A glutamate set in a loop between two cysteines was the most distinctive residue of the binding site on the target, an archaeal TFIIB-type domain-containing protein. Beside it lay a largely hydrophobic strand and one face of a helix.

Target sequence: MGLSLPQLSCPECKGTLKYDPKSKSYICLNCGLMFSREELDDIKQRAFKLEEDERAKRHKEYLKWWFSKK

Starting nanobody: EVQLVESGGGLVQAGGSLRLSCAASGFTVSDYNMGWYRQAPGKQRVVVASIFSIGILAYPDSVKGRFTISRDNAKNTVYLQMNSLKPEDTAVYYCAKRKYGYYSDFHWGQGTQVTVSS

The two are predicted to dock like this:
């Protein structure tokens, strides 16, 4: 079940998304790209996972540096 | 080393078609968000097509229905099929690689010129 994200931002440029009922799409007010809600949910879930992995990697590198000190 | 090489640009009459290619090396195109961007003289570089790593395609309204982005993972290449070309589509077209997430370093190709005559 995709959660409704509190701030819908464009996955391309971080611009504000606005829903257009005529096209049944979210349209970025900055770059103009159009998305369905399901597409936005899928893109953002993948992006969130990758950010978690990057943060975990940086944490591991920090610990490695830390434990190499006397 | 990441490299992106655009090709397929040229001069075409209004209503015509072109297919741009972006040959990538140093990374796997299906692992990243890829996009086509264009810059007309005196204007900012703007996105005209995106393909997200999960396979989702996105376009602005100005080109939707006329432009199609695709990728061939076996050739590590991204394409832009441009149909029903208009003089306002005249620009330098760039391929770009973006890292996962909303904050990614862009890697750009050299660009390929598309000129649409009326």
């Amino acid at each position: 079940m995709g959660l409704s994200l509190p701030q819908l931002s464009c996955p391309e440029c971080k611009g504000t998304l606005k829903y257009d009922p005529k096209s049944k799409s979210y349209i970025c007010l900055n770059c103009g790209l159009m998305f369905s809600r399901e597409e936005l949910d899928d893109i953002k879930q993948r992006a969130f996972k990758l950010e978690e992995d990057e943060r975990a990697k940086r944490h591991k590198e920090y610990l490695k540096w830390w434990f190499s000190k006397k | 080393e990441v490299q992106l090489v655009e090709s397929g640009g040229g001069l075409v009459q209004a209503g015509g078609s072109l297919r741009l290619s972006c040959a990538a090396s140093g990374f796997t195109v299906s692992d990243y968000n890829m996009g086509w961007y264009r810059q007309a003289p005196g204007k900012q570089r703007v996105v005209v097509a995106s393909i997200f790593s999960i396979g989702i395609l996105a376009y602005p309204d100005s080109v939707k229905g006329r432009f199609t982005i695709s990728r061939d993972n076996a050739k590590n290449t991204v394409y832009l099929q441009m149909n029903s070309l208009k003089p306002e589509d005249t620009a330098v077209y760039y391929c770009a690689k973006r890292k996962y997430g909303y904050y990614s370093d862009f890697h750009w190709g050299q660009g390929t010129q598309v000129t649409v005559s009326s």

Residues were numbered sequentially along each chain, without an antibody scheme. The glutamate, E12, was met by binder residues Y37, S50 and R98. The binder's CDR2 lay across the strand and helix, while CDR3 reached the loop and a farther stretch of the helix. All structures and binding effects described here were computed, and none was measured.

## Candidate 1: Y100A

The first change, Y100A, removed a CDR3 ring that rested against L50 of the target helix. The candidate came out ahead in the prediction, and the change was kept. A100 only grazed target A47 and L50, so no new contact explained the gain. The tyrosine may have cost more to accommodate than its packing returned.

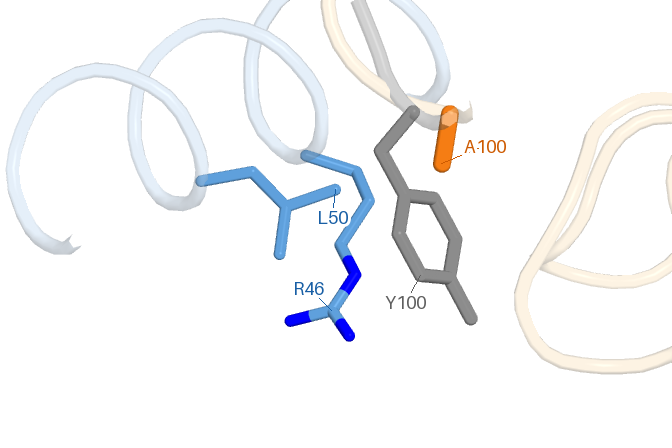
Y100A near target R46 and L50, with the old side chain in gray, the new one in orange and target residues in blue. Dashes in these pictures mark polar contacts in a single prediction; the text counts only contacts that most of the models share.

## Candidate 2: S53E

In CDR2, S53E replaced a serine that just reached R46 of the target helix. This design was predicted to bind more tightly and became the best design so far. E53 formed a salt bridge with R46, suggesting that glutamate supplied both the reach and the complementary charge that serine lacked.

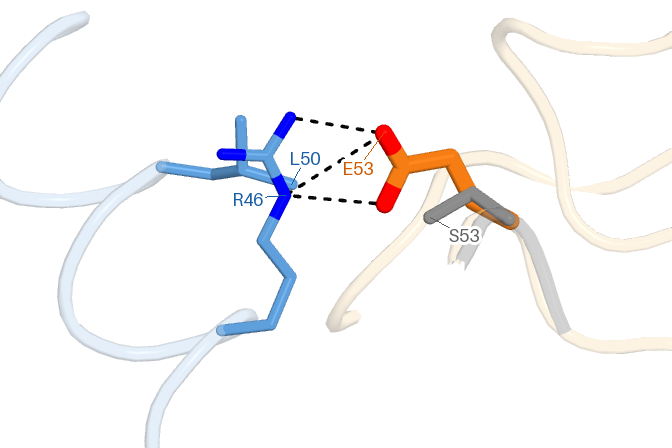
S53E with target R46 and L50.

## Candidate 3: Y59V

Y59V altered a CDR2 residue whose backbone was hydrogen-bonded to the backbone of target M34. The candidate ranked far worse and was discarded. The binder shifted, leaving V59 in only marginal contact with target G32 and M34. Since valine has the same backbone groups, the tyrosine ring probably helped hold this segment in position against the strand.

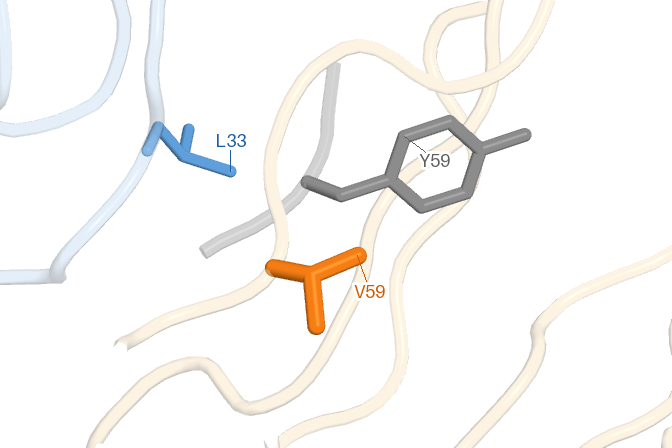
Y59V beside target L33.

## Candidate 4: F106I

F106I exchanged a CDR3 phenylalanine that only brushed target E12. The change was predicted to improve binding and was carried forward with Y100A and S53E. I106 had no persistent contact with the target, but binder Y102 now lay against target E51. The benefit may therefore have been indirect, arising from how CDR3 settled.

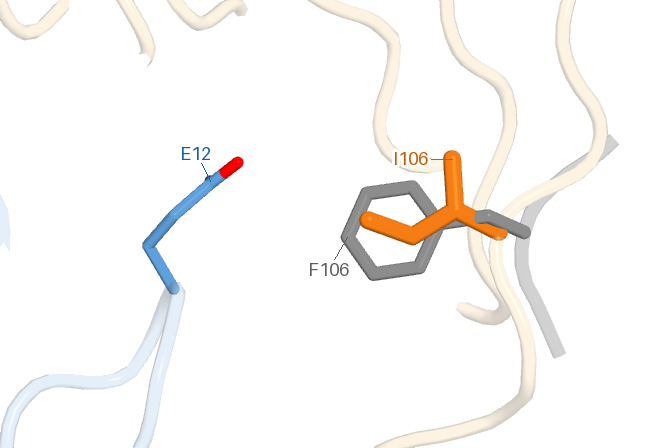
F106I near target E12.

## Candidate 5: I54T

I54T placed a smaller, polar residue in CDR2, where isoleucine had nestled against D42, I43 and R46 of the target helix. It came out behind the best design so far. T54 retained only the R46 contact, and the loss of nonpolar packing was the likely cost. Elsewhere, binder K99 gained a salt bridge to target E54, while binder Y102 left target E51.

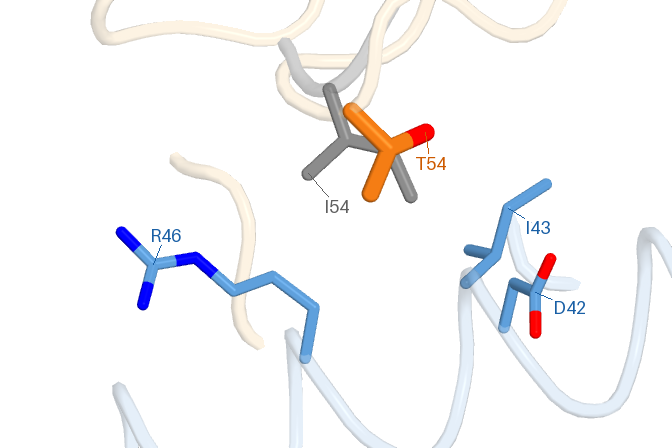
I54T with target D42, I43 and R46.

## Candidate 6: S50N

The CDR2 serine hydrogen-bonded to target E12 was enlarged by S50N. Binding was predicted to be weaker, so serine stayed. N50 still bonded to E12 and also touched target L33, so the contacts did not explain the result. The larger amide may have fitted less comfortably between loop and strand.

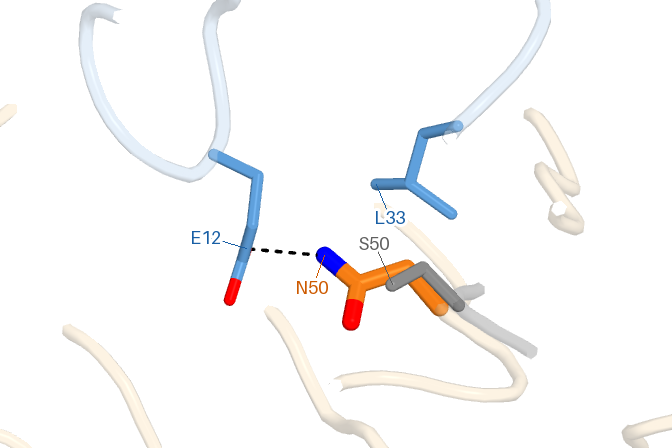
S50N with target E12 and L33.

## Candidate 7: Y102F

Y102F removed the hydroxyl from the CDR3 ring that leaned on target E51. The prediction was essentially unchanged, and tyrosine was retained. F102 made the same contact, which suggested that the hydroxyl contributed little.

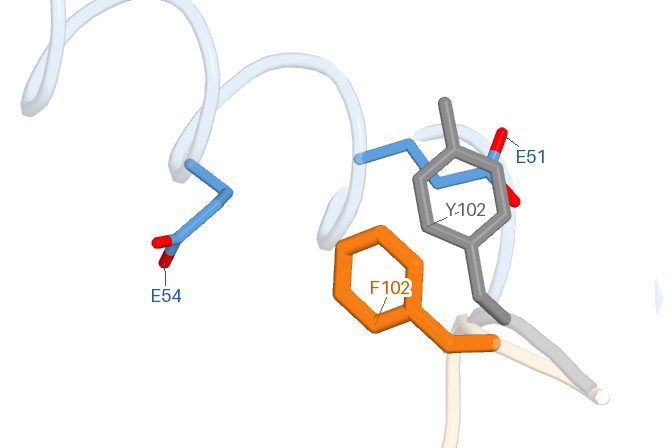
Y102F near target E51 and E54.

## Candidate 8: R98W

In CDR3, R98 lay against target E12 and formed a salt bridge with it, and R98W substituted a bulky, neutral ring system. The candidate fell far behind in the prediction and was dropped. The binder could no longer be placed reliably, plausibly because tryptophan both removed the charge pairing and fitted poorly where a flexible arginine had been.

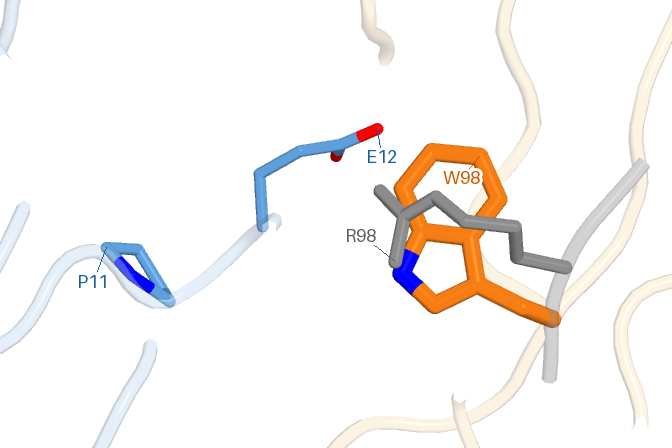
R98W beside target P11 and E12.

## Candidate 9: A58F

A58F added a ring to the CDR2 alanine that sat against L33 and F35 of the target strand. It was predicted to impair binding severely and was not kept. No dependable binding orientation emerged. Although the surroundings were hydrophobic, there was probably room for a methyl group and too little for a ring.

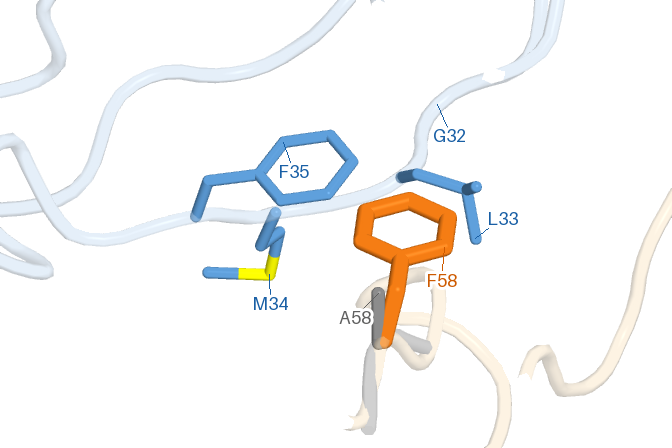
A58F laid onto the earlier design's pose, with target G32, L33, M34 and F35.

## Candidate 10: R98Y

R98Y put tyrosine in place of the arginine paired with target E12. This candidate ranked worse than the best design so far. Y98 touched E12 and hydrogen-bonded to it, while binder Y102 lost its contact with target E51. A neutral hydrogen bond apparently replaced the salt bridge only in part.

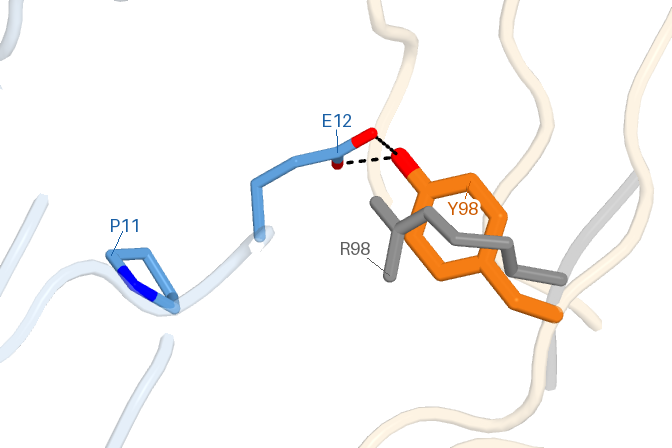
R98Y with target P11 and E12.

## Candidate 11: F52S

F52S removed a CDR2 ring that spanned P11 in the target's loop, F35 in its strand and I43 in its helix. The design was predicted to bind far more weakly and was set aside. Its position on the target was uncertain. A small, polar serine presumably could not fill the hydrophobic junction of these elements.

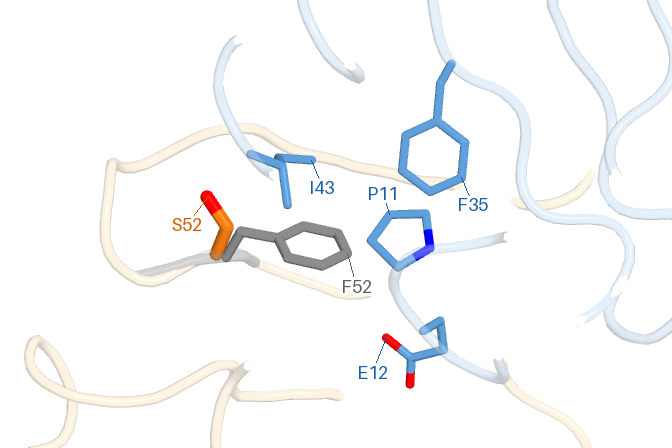
F52S laid onto the earlier design's pose, with target P11, E12, F35 and I43.

## Candidate 12: Y103D

Y103D introduced a negative charge where a CDR3 tyrosine had rested on target K14. It ranked about level with the best design so far and was not adopted. D103 formed a salt bridge with K14, which may simply have offset the lost packing of the ring.

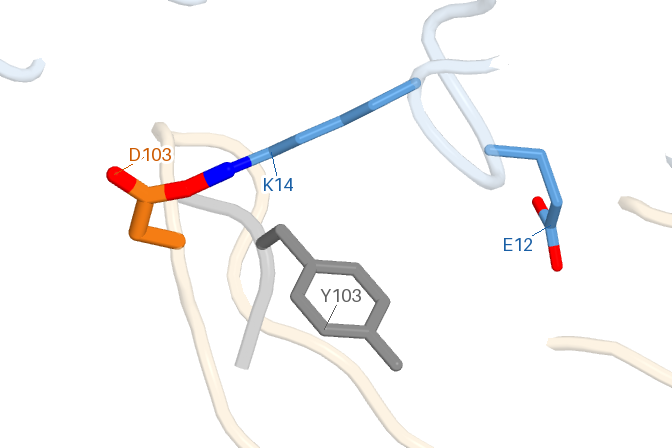
Y103D near target E12 and K14.

## Candidate 13: Y59M

Y59M gave a flexible side chain to the residue that shared a backbone hydrogen bond with target M34. The candidate came out far behind in the prediction, and tyrosine stayed. No reliable pose was obtained. As with valine, a nonpolar side chain alone seemed unable to provide the support of the tyrosine.

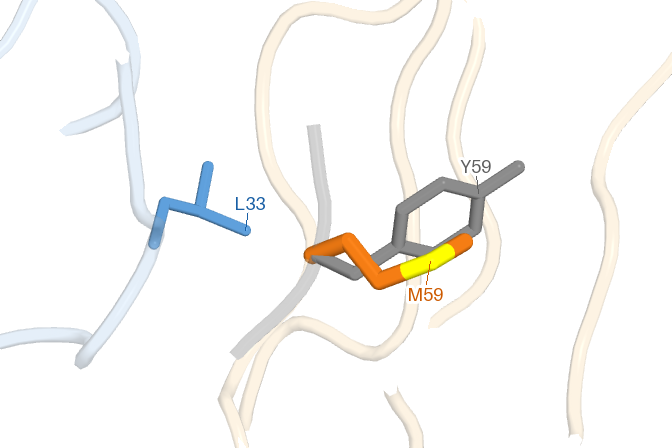
Y59M laid onto the earlier design's pose, beside target L33.

## Candidate 14: F52V

F52V replaced the ring contacting target P11, F35 and I43 with a smaller hydrophobic group. The change was predicted to impair binding and was rejected. V52 reached only P11. Binder E53 traded its salt bridge to target R46 for contact with I43, binder Y103 gained contact with target E12 and C13, and binder Y102 left target E51. Valine probably underfilled the junction, letting the interface rearrange, though it preserved more than serine had.

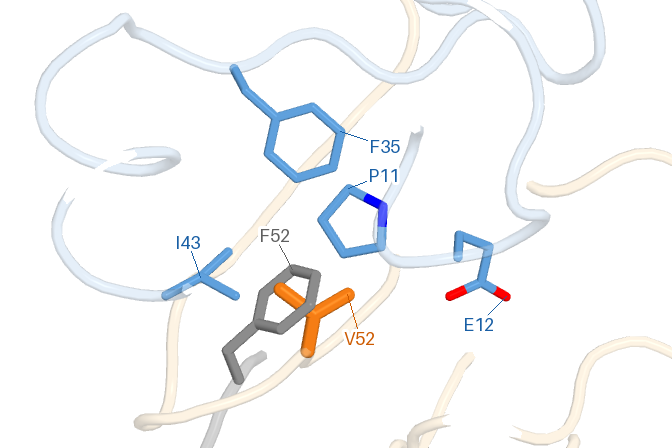
F52V with target P11, E12, F35 and I43.

## Candidate 15: Y59L

With Y59L, leucine took the position whose backbone paired with target M34. The design ranked far worse and was discarded. It could not be positioned with confidence. Valine, methionine and leucine together pointed to a structural role for tyrosine, although its contacts with the target did not reveal that role.

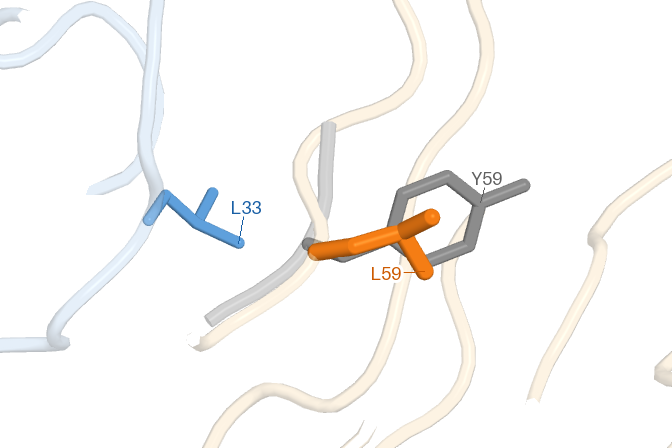
Y59L laid onto the earlier design's pose, near target L33.

## Candidate 16: R98M

R98M kept a long, flexible side chain but removed the charge facing target E12. Weaker binding was predicted, and arginine was retained. M98 still lay against E12, without a salt bridge. Together with the tryptophan and tyrosine results, this suggested that the positive charge itself mattered.

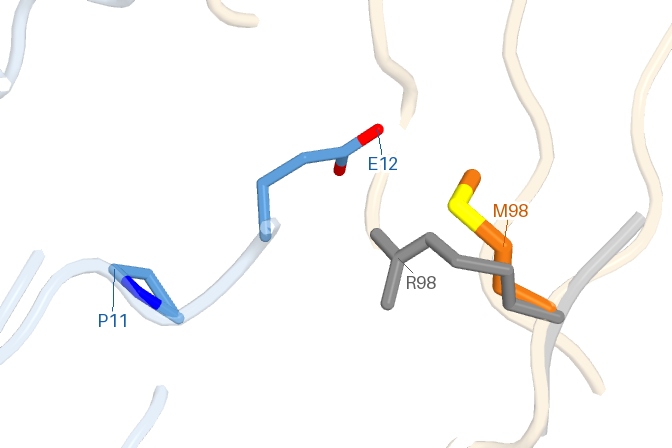
R98M beside target P11 and E12.

## The final design

The best design overall was candidate 4, which combined Y100A, S53E and F106I. It ranked far better than the starting nanobody, and its interface was predicted with confidence.

Final sequence: EVQLVESGGGLVQAGGSLRLSCAASGFTVSDYNMGWYRQAPGKQRVVVASIFEIGILAYPDSVKGRFTISRDNAKNTVYLQMNSLKPEDTAVYYCAKRKAGYYSDIHWGQGTQVTVSS

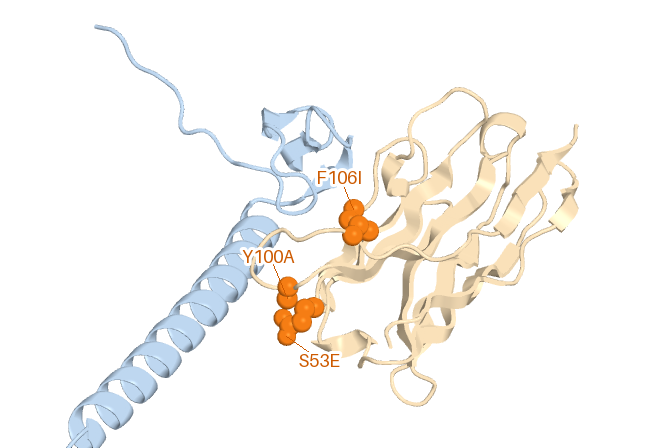
The final complex, with the target in pale blue, the binder in pale orange and the side chains that differ from the start as orange spheres.

At the target's loop, the predictions favored a binder that met E12 with the positive charge of R98 and hydrogen bonds from Y37 and a small S50. Across the strand and helix, they favored closely fitted CDR2 side chains: a large hydrophobic ring at 52, a nonpolar isoleucine at 54, a small alanine at 58 and tyrosine at 59, where the backbones paired. Glutamate at binder position 53 suited target R46.

Beyond R98, the CDR3 positions tested were more permissive. Alanine at 100 and isoleucine at 106 were preferred to the original rings, whereas removing the hydroxyl at 102 or adding a salt bridge at 103 made little difference. The changes to avoid, according to the predictions, were neutralizing binder position 98, shrinking 52 or 54, enlarging 50 or 58, and replacing Y59 with an aliphatic residue.